This target asks a binder to solve two problems at once. One part of its surface is crowded with serines, small polar residues that reward a well-matched hydrogen-bonding partner. Close by are greasy spots, including Phe79, Ala80, Leu97 and Ile112, which favor nonpolar contact. Two lysines, Lys60 and Lys109, add positive charge. The target is a DUF4357 domain-containing protein from bacteria, and the sequence shown may be one domain of it.

The binder is a 70-residue minibinder that meets this surface mainly with its second and third helices. Each variant below is compared with the incumbent, the best design so far. All structures and outcomes here are computed, so every gain or loss in binding is a forecast, not a measurement.

Target sequence: MCKTFGYFVFSKPKDTVMICDDMLYFKNIMCKRVENGFLVLKGNEVARKYYDYVSSSVKKVIENAKVDDNGILLEDMFFASASSAGSFITGNSVNGLISWKNKSGINLKELI

Starting binder: MHGLSDEEKIRIARRILERLYREYGSNPKNRRLIEYGFRVLARSTEDTLDDAVFAVDDIHYLLEGTYFFN

Computed backbone of the complex, before any changes:
């Protein structure tokens, strides 16, 4: 469980914390990989317009999401799939397995 | 997914993953993707099933070059 290293070995050296990398990036948006899915983090910009072919589950999420007047997410949002997280932030249909990358630029499909 | 019940979505998504496993599962990287699909589908709820189906369709696209559901 490399994810626990940050609170046990935390001191001055930041590479121990940063090596345990569960953060994903797509279009400068951050989400966190969690046990059962993906957490799009508050403070990130999300789409305000959604294509008709985007899934109804994503459209339902945006209807209930707490988003400010500038399109900034006000609380973390959970998604069961990386593609739904990607569609939420873009308003488009995306393949999350190749869209989300870690800090080193490695596609999510290689990390699972 | 025009008019499919939840049970139909699950059944079709499982059949896709089973076929993909037979055709591509000898390759460890493909097998890992397909097993991820099975896990997402198995963890789905009524509210997340469409998300799970999309995850299966993304795997289908990566392996076959086409989307099944979309």

## Variant 1: positions 33 and 58

What happens with L33D and D58R together? In the starting design, Leu33 on helix 2 packs against target Lys109 and Ile112. Asp58 on helix 3 hydrogen-bonds to target Ser83 and touches Asn95.

Prediction: the pair is predicted to be strongly harmful, and the incumbent stays. The model no longer settles on a trustworthy placement. A likely reason is that L33D puts a charge beside greasy Ile112, though the pair hides each swap's share.

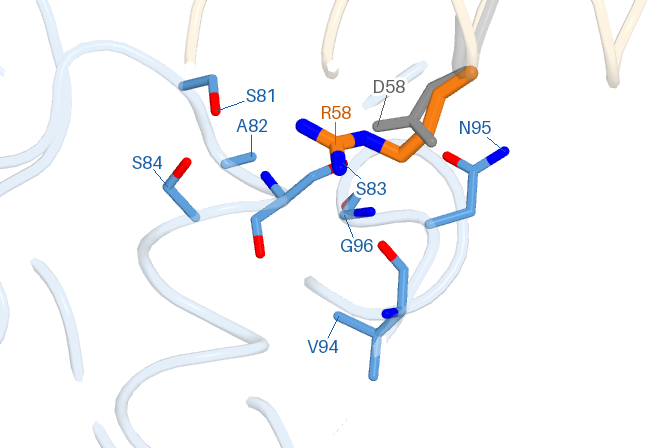
Close-up of D58R, with the variant laid onto the earlier pose: old side chain gray, new one orange, and target residues, including Ser83 and Asn95, blue. Here and below, any dashes link polar atoms that lie close in one sampled model; the text goes by what most predictions agree on, which may be fewer bonds.

## Variant 2: positions 29 and 60

Can tyrosines add grip through K29Y and H60Y? Lys29, on helix 2, only grazes target Glu110, and His60, on helix 3, has no steady contact.

Prediction: harmless, with no real change expected, so the incumbent stays. Tyr29 now hydrogen-bonds to target Lys109 and Glu110, while Tyr60 still touches nothing steadily. The contacts don't explain why the new bonds bring no predicted gain.

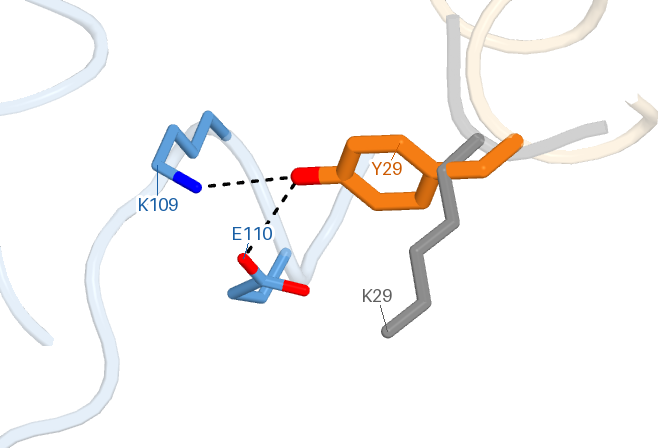
Close-up of K29Y beside target Lys109 and Glu110.

## Variant 3: position 36

Does Tyr36 need its hydroxyl? Y36F removes it. In the incumbent, this helix 2 residue packs on target Ile112.

Prediction: this swap is predicted to be harmless, and the incumbent is kept. The binder shifts, and Phe36 rests on target Asn36 instead. Contacts by Arg32, Leu33 and Thr48 are lost while Asp50 and Asp51 gain some, so the losses and gains may roughly cancel.

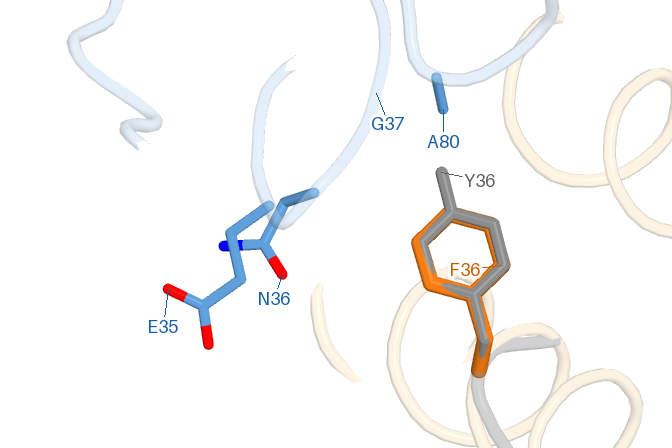
Close-up of Y36F, with the old binder laid onto the new pose, near target Asn36 and Ala80.

## Variant 4: positions 50 and 54

How much do D50E and F54S matter on helix 3? Asp50 just grazes target Ser56 and Ser57, and Phe54 packs on target Ser55.

Prediction: together they are predicted to be harmless, and the incumbent holds its place. Glu50 packs on Ser57, while Ser54 makes no steady contact. Phe54's contact may have been worth little, although a gain from D50E could be masking a loss.

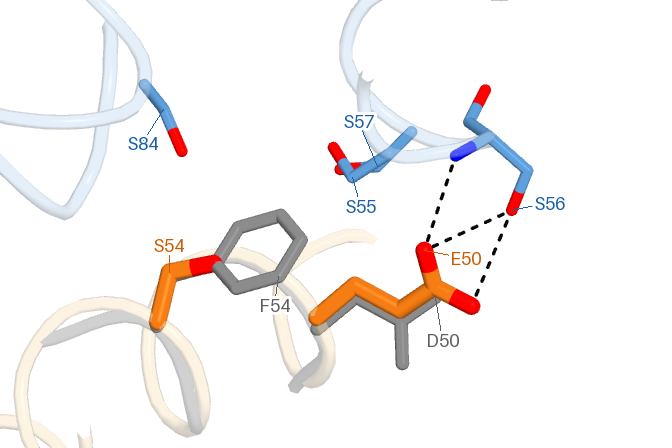
Close-up of D50E and F54S near target Ser55, Ser56 and Ser57.

## Variant 5: position 54

What if Phe54 becomes another nonpolar residue, through F54M alone? As before, Phe54 packs on target Ser55.

Prediction: F54M is predicted to be helpful, and it is carried forward into a new incumbent. Met54 packs on target Ser83 and Ser84 instead. Methionine is slimmer and more flexible than phenylalanine, which may suit this serine-lined surface better.

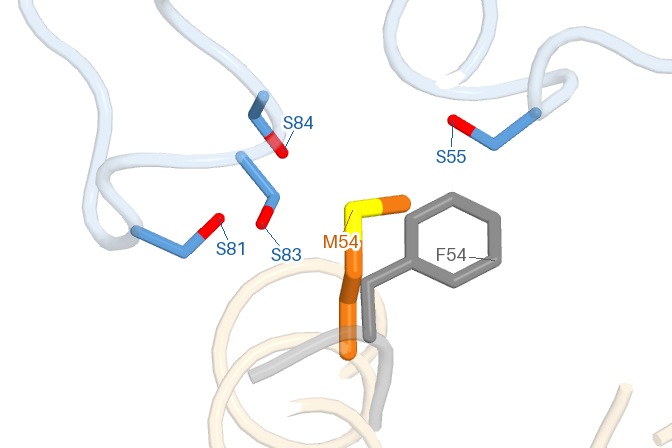
Close-up of F54M near target Ser55, Ser83 and Ser84.

## Variant 6: position 38

Would a hydroxyl at position 38 find a partner? F38Y tests a helix 2 residue that has no steady contact with the target.

Prediction: harmless, with about the same binding expected, so the incumbent remains. Tyr38 doesn't reach the target either, which probably explains the flat result.

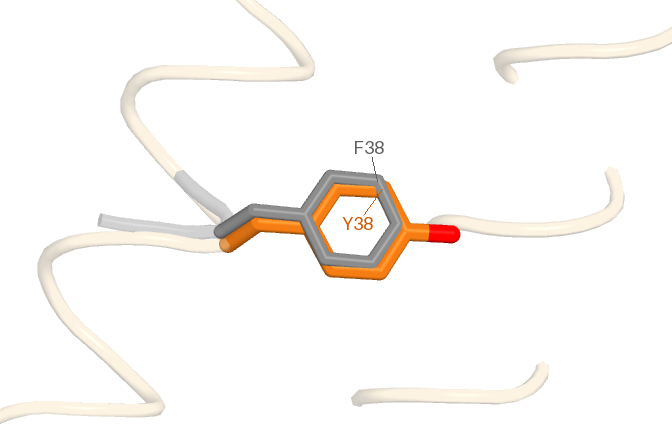
Close-up of F38Y, with no target residue close enough to be drawn.

## Variant 7: positions 51 and 55

Can helix 3 accept D51S and A55K? Asp51 hydrogen-bonds to target Ser57 and Ser84 and to the backbone of Ala80. Ala55 lightly touches target Ser81.

Prediction: the double swap is predicted to be strongly harmful, so it is dropped. No reliable pose emerges. D51S gives up a negative charge amid these hydrogen bonds, and A55K puts a long, charged chain where a tiny one sat; either could be to blame.

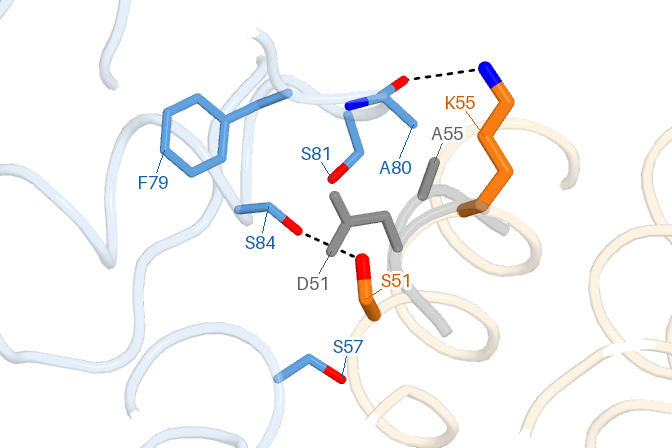
Close-up of D51S and A55K near target Ser57, Ala80, Ser81 and Ser84.

## Variant 8: positions 40 and 62

What do V40F and L62Q do to the nonpolar contacts? Val40, on helix 2, lightly touches target Ala80. Leu62, on helix 3, packs on target Leu97 and Lys109.

Prediction: a large loss is expected, making this pair harmful, and the incumbent stays. The model finds no dependable placement. L62Q swaps a greasy side chain for a polar one, a plausible cause, but V40F's added bulk can't be ruled out.

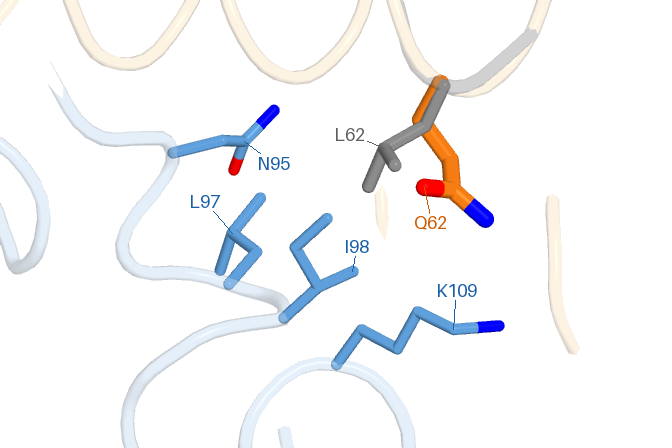
Close-up of L62Q, with the variant laid onto the earlier pose, near target Leu97 and Lys109.

## Variant 9: positions 33 and 43

How does helix 2 respond to L33I and R43H? Leu33 packs on target Lys109 and Ile112. Arg43 hydrogen-bonds to target Asn36 and to the backbone of Glu35.

Prediction: the pair is predicted to be helpful, and both swaps are carried forward. Ile33 keeps its contact with Ile112, as expected of another nonpolar residue, but His43 has no steady contact. The binder also shifts, and Lys29 and Tyr36 gain hydrogen bonds to the target's backbone. Which swap deserves the credit is unresolved.

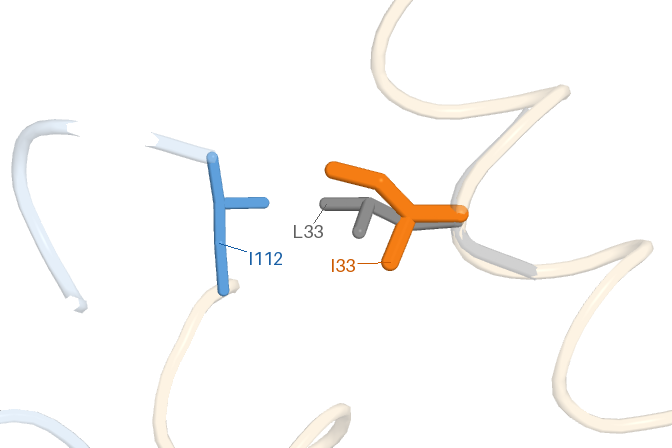
Close-up of L33I, with the old binder laid onto the new pose, near target Ile112.

## Variant 10: positions 50 and 55

Is there room for D50E and A55F? In the new incumbent, Asp50 hydrogen-bonds to target Ser56 and packs on Ser57, while Ala55 packs on target Ala80 and Ser81.

Prediction: strongly harmful, so the incumbent stays. Glu50 keeps the bond to Ser56, and Phe55 touches Ser81 and Leu97, but the binder shifts and Ile33 loses Ile112. The bulk of Phe55 is a likely cause, though D50E came with it.

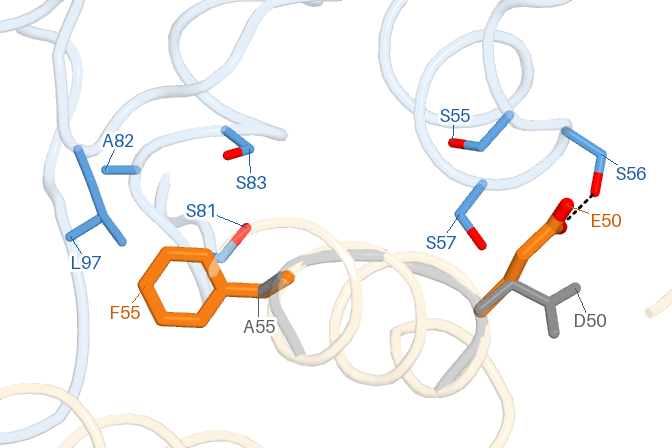
Close-up of A55F and D50E, with the old binder laid onto the new pose, near target Ser56, Ser81 and Leu97.

## Variant 11: positions 51 and 62

Could D51T and L62Y work? Asp51 now packs on target Phe79 and Ala80, and hydrogen-bonds to Ser84 and to the backbone of Ala80 and Ser81. Leu62 packs on target Ile112.

Prediction: the combination is predicted to be harmful by a wide margin, and it is not kept. The pose becomes unreliable. Threonine has a hydroxyl but no charge, which may not be enough here; L62Y may also contribute.

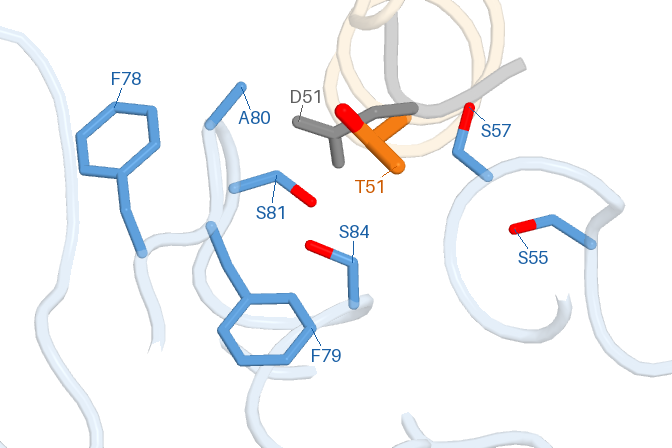
Close-up of D51T near target Phe79, Ala80, Ser81 and Ser84.

## Variant 12: positions 51 and 67

What if both residues turn greasy, through D51I and Y67I? Asp51 has the contacts just described. Tyr67, in a loop, hydrogen-bonds to target Asn95 and packs on it.

Prediction: binding is expected to suffer badly, so this pair is harmful and the incumbent stands. Ile51 packs on Ser57 and Ser84, Ile67 loses Asn95, and the pose shifts. Neither isoleucine side chain can hydrogen-bond, a probable reason for the loss.

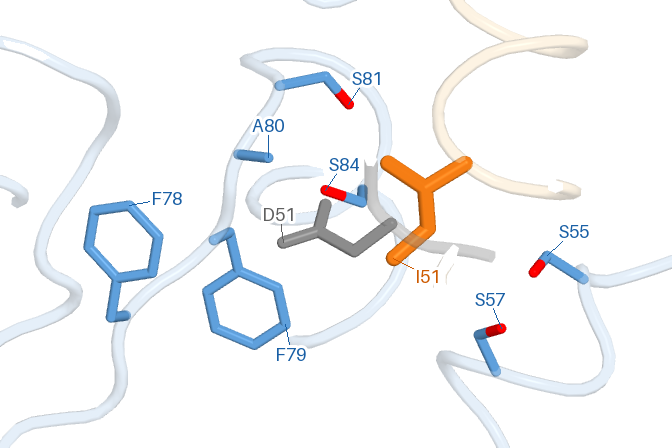
Close-up of D51I near target Ser57, Ala80, Ser81 and Ser84.

## Variant 13: positions 28 and 36

How do P28E and Y36F fare together? Pro28, on helix 2, has no steady contact. Tyr36 packs on target Asn36 and hydrogen-bonds to the backbone of Asn36 and Ala80.

Prediction: the pair is predicted to be very helpful, and both swaps join the incumbent. Phe36 keeps only its packing, and Glu28 touches nothing steadily. Elsewhere, Asp50 gains a salt bridge with target Lys60, a pairing of opposite charges that may help. The contacts don't fully explain so large a gain, or divide it between the swaps.

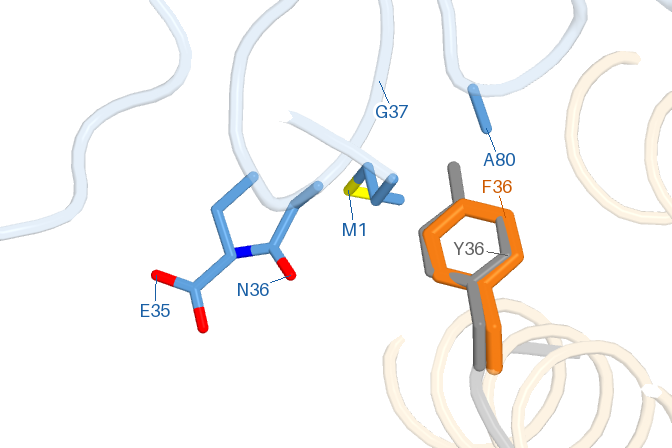
Close-up of Y36F near target Asn36 and Ala80.

## Variant 14: positions 36 and 55

Can F36Y, which restores the hydroxyl, be combined with A55L? Phe36 packs on target Asn36, and Ala55 on target Ala80 and Ser81.

Prediction: strongly harmful, and the incumbent is unchanged. The model loses confidence in the pose. Leu55 is larger than alanine and may crowd a close contact, but F36Y could share the blame.

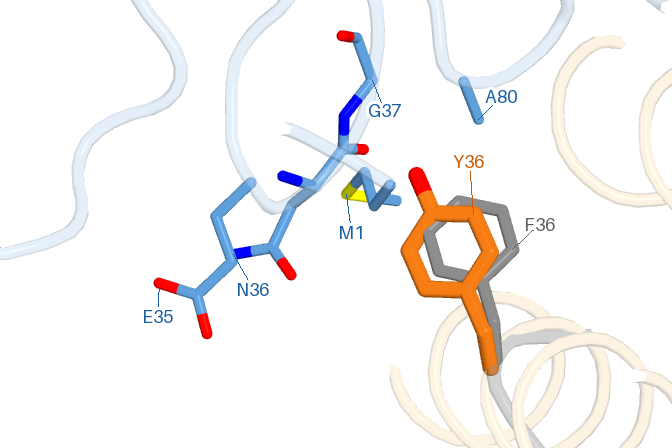
Close-up of F36Y, with the variant laid onto the earlier pose, near target Asn36 and Ala80.

## Variant 15: position 51

Is negative charge enough at position 51? D51E keeps it on a longer side chain. Asp51 still packs on target Phe79 and Ala80, and bonds to Ser84 and the backbone of Ala80 and Ser81.

Prediction: this single swap is predicted to be severely harmful, so Asp51 stays. Glu51 keeps its bond to the Ala80 backbone but loses the other two, and the binder shifts. The extra length probably fits poorly.

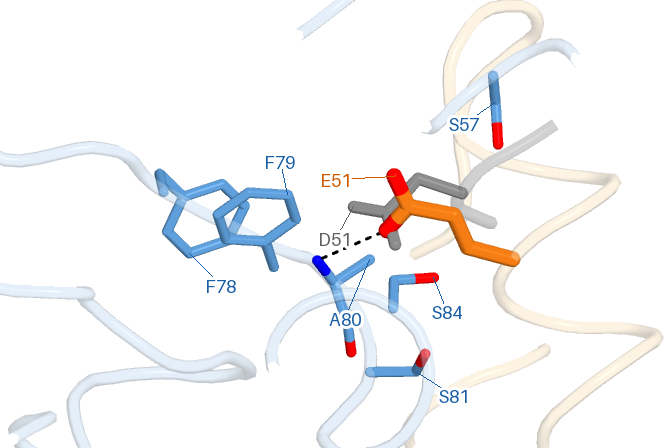
Close-up of D51E near target Phe79, Ala80, Ser81 and Ser84.

## Variant 16: positions 40 and 61

How do V40T and Y61F compare with what they replace? Val40 packs on target Ala80. Tyr61, on helix 3, packs on target Asn95 and Leu97.

Prediction: harmful, with a large loss expected, and the incumbent stays. Phe61 keeps both contacts, while Thr40 hardly reaches Ala80. Threonine's greater polarity may weaken that greasy contact, but the swaps weren't separated.

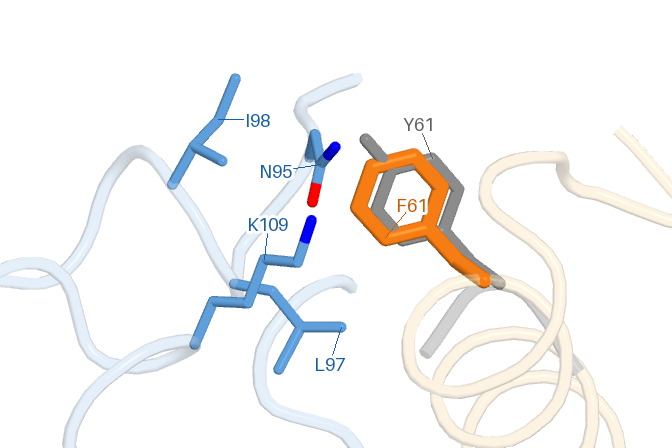
Close-up of Y61F near target Asn95 and Leu97.

## Variant 17: position 51

Can a close look-alike replace Asp51? D51N keeps nearly the same size but removes the charge. The old contacts are those listed for D51E.

Prediction: even this swap is predicted to be strongly harmful, and the incumbent is retained. No dependable pose appears. With size almost unchanged, the missing negative charge is the likeliest reason.

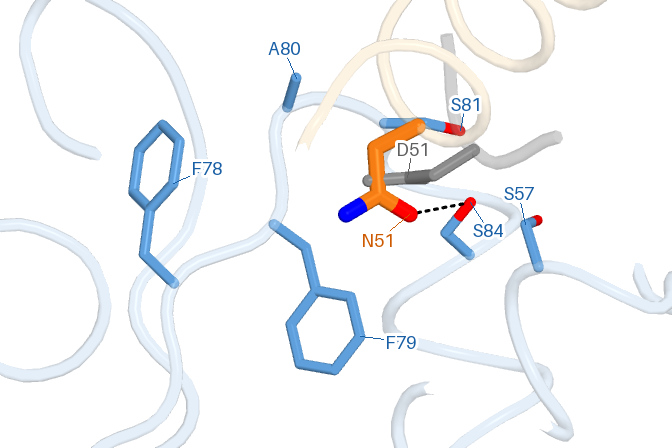
Close-up of D51N near target Phe79, Ala80, Ser81 and Ser84.

## The final design

The overall best is the incumbent set by P28E and Y36F. It also carries F54M, L33I and R43H, and is predicted to bind far better than the start.

Final binder: MHGLSDEEKIRIARRILERLYREYGSNEKNRRIIEFGFRVLAHSTEDTLDDAVMAVDDIHYLLEGTYFFN

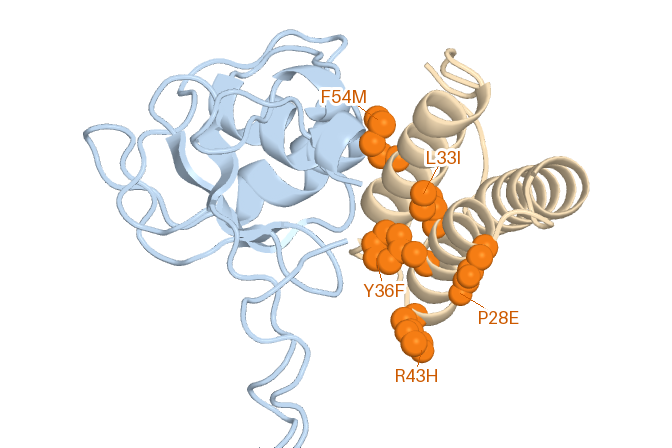
The whole final complex, with the target pale blue, the binder pale orange and the side chains that differ from the start shown as orange spheres.

## What this target wants from a binder

The predictions most clearly favor aspartate at binder position 51, facing the target's serines and Ala80. Glutamate and asparagine each fail alone, suggesting that short length and negative charge both matter. Serine, threonine and isoleucine also fare badly there, though always with a second swap.

Nonpolar side chains look right at positions 33, 40 and 62, near target Ile112, Ala80 and Lys109. Polar or charged replacements there coincide with large losses, as does extra bulk at 40 and 62, but always in pairs. Position 55 seems to want something small: lysine, phenylalanine and leucine all appear in failed pairs. Methionine at 54 is the clearest single improvement.

Asp58 and Tyr67 contact target Ser83 and Asn95, so keeping them is sensible, though neither was tested alone. Position 36 accepts phenylalanine, while its part in the largest gain remains unclear. Above all, the predictions advise against disturbing Asp51, and against putting bulk at 55 or charge at 33.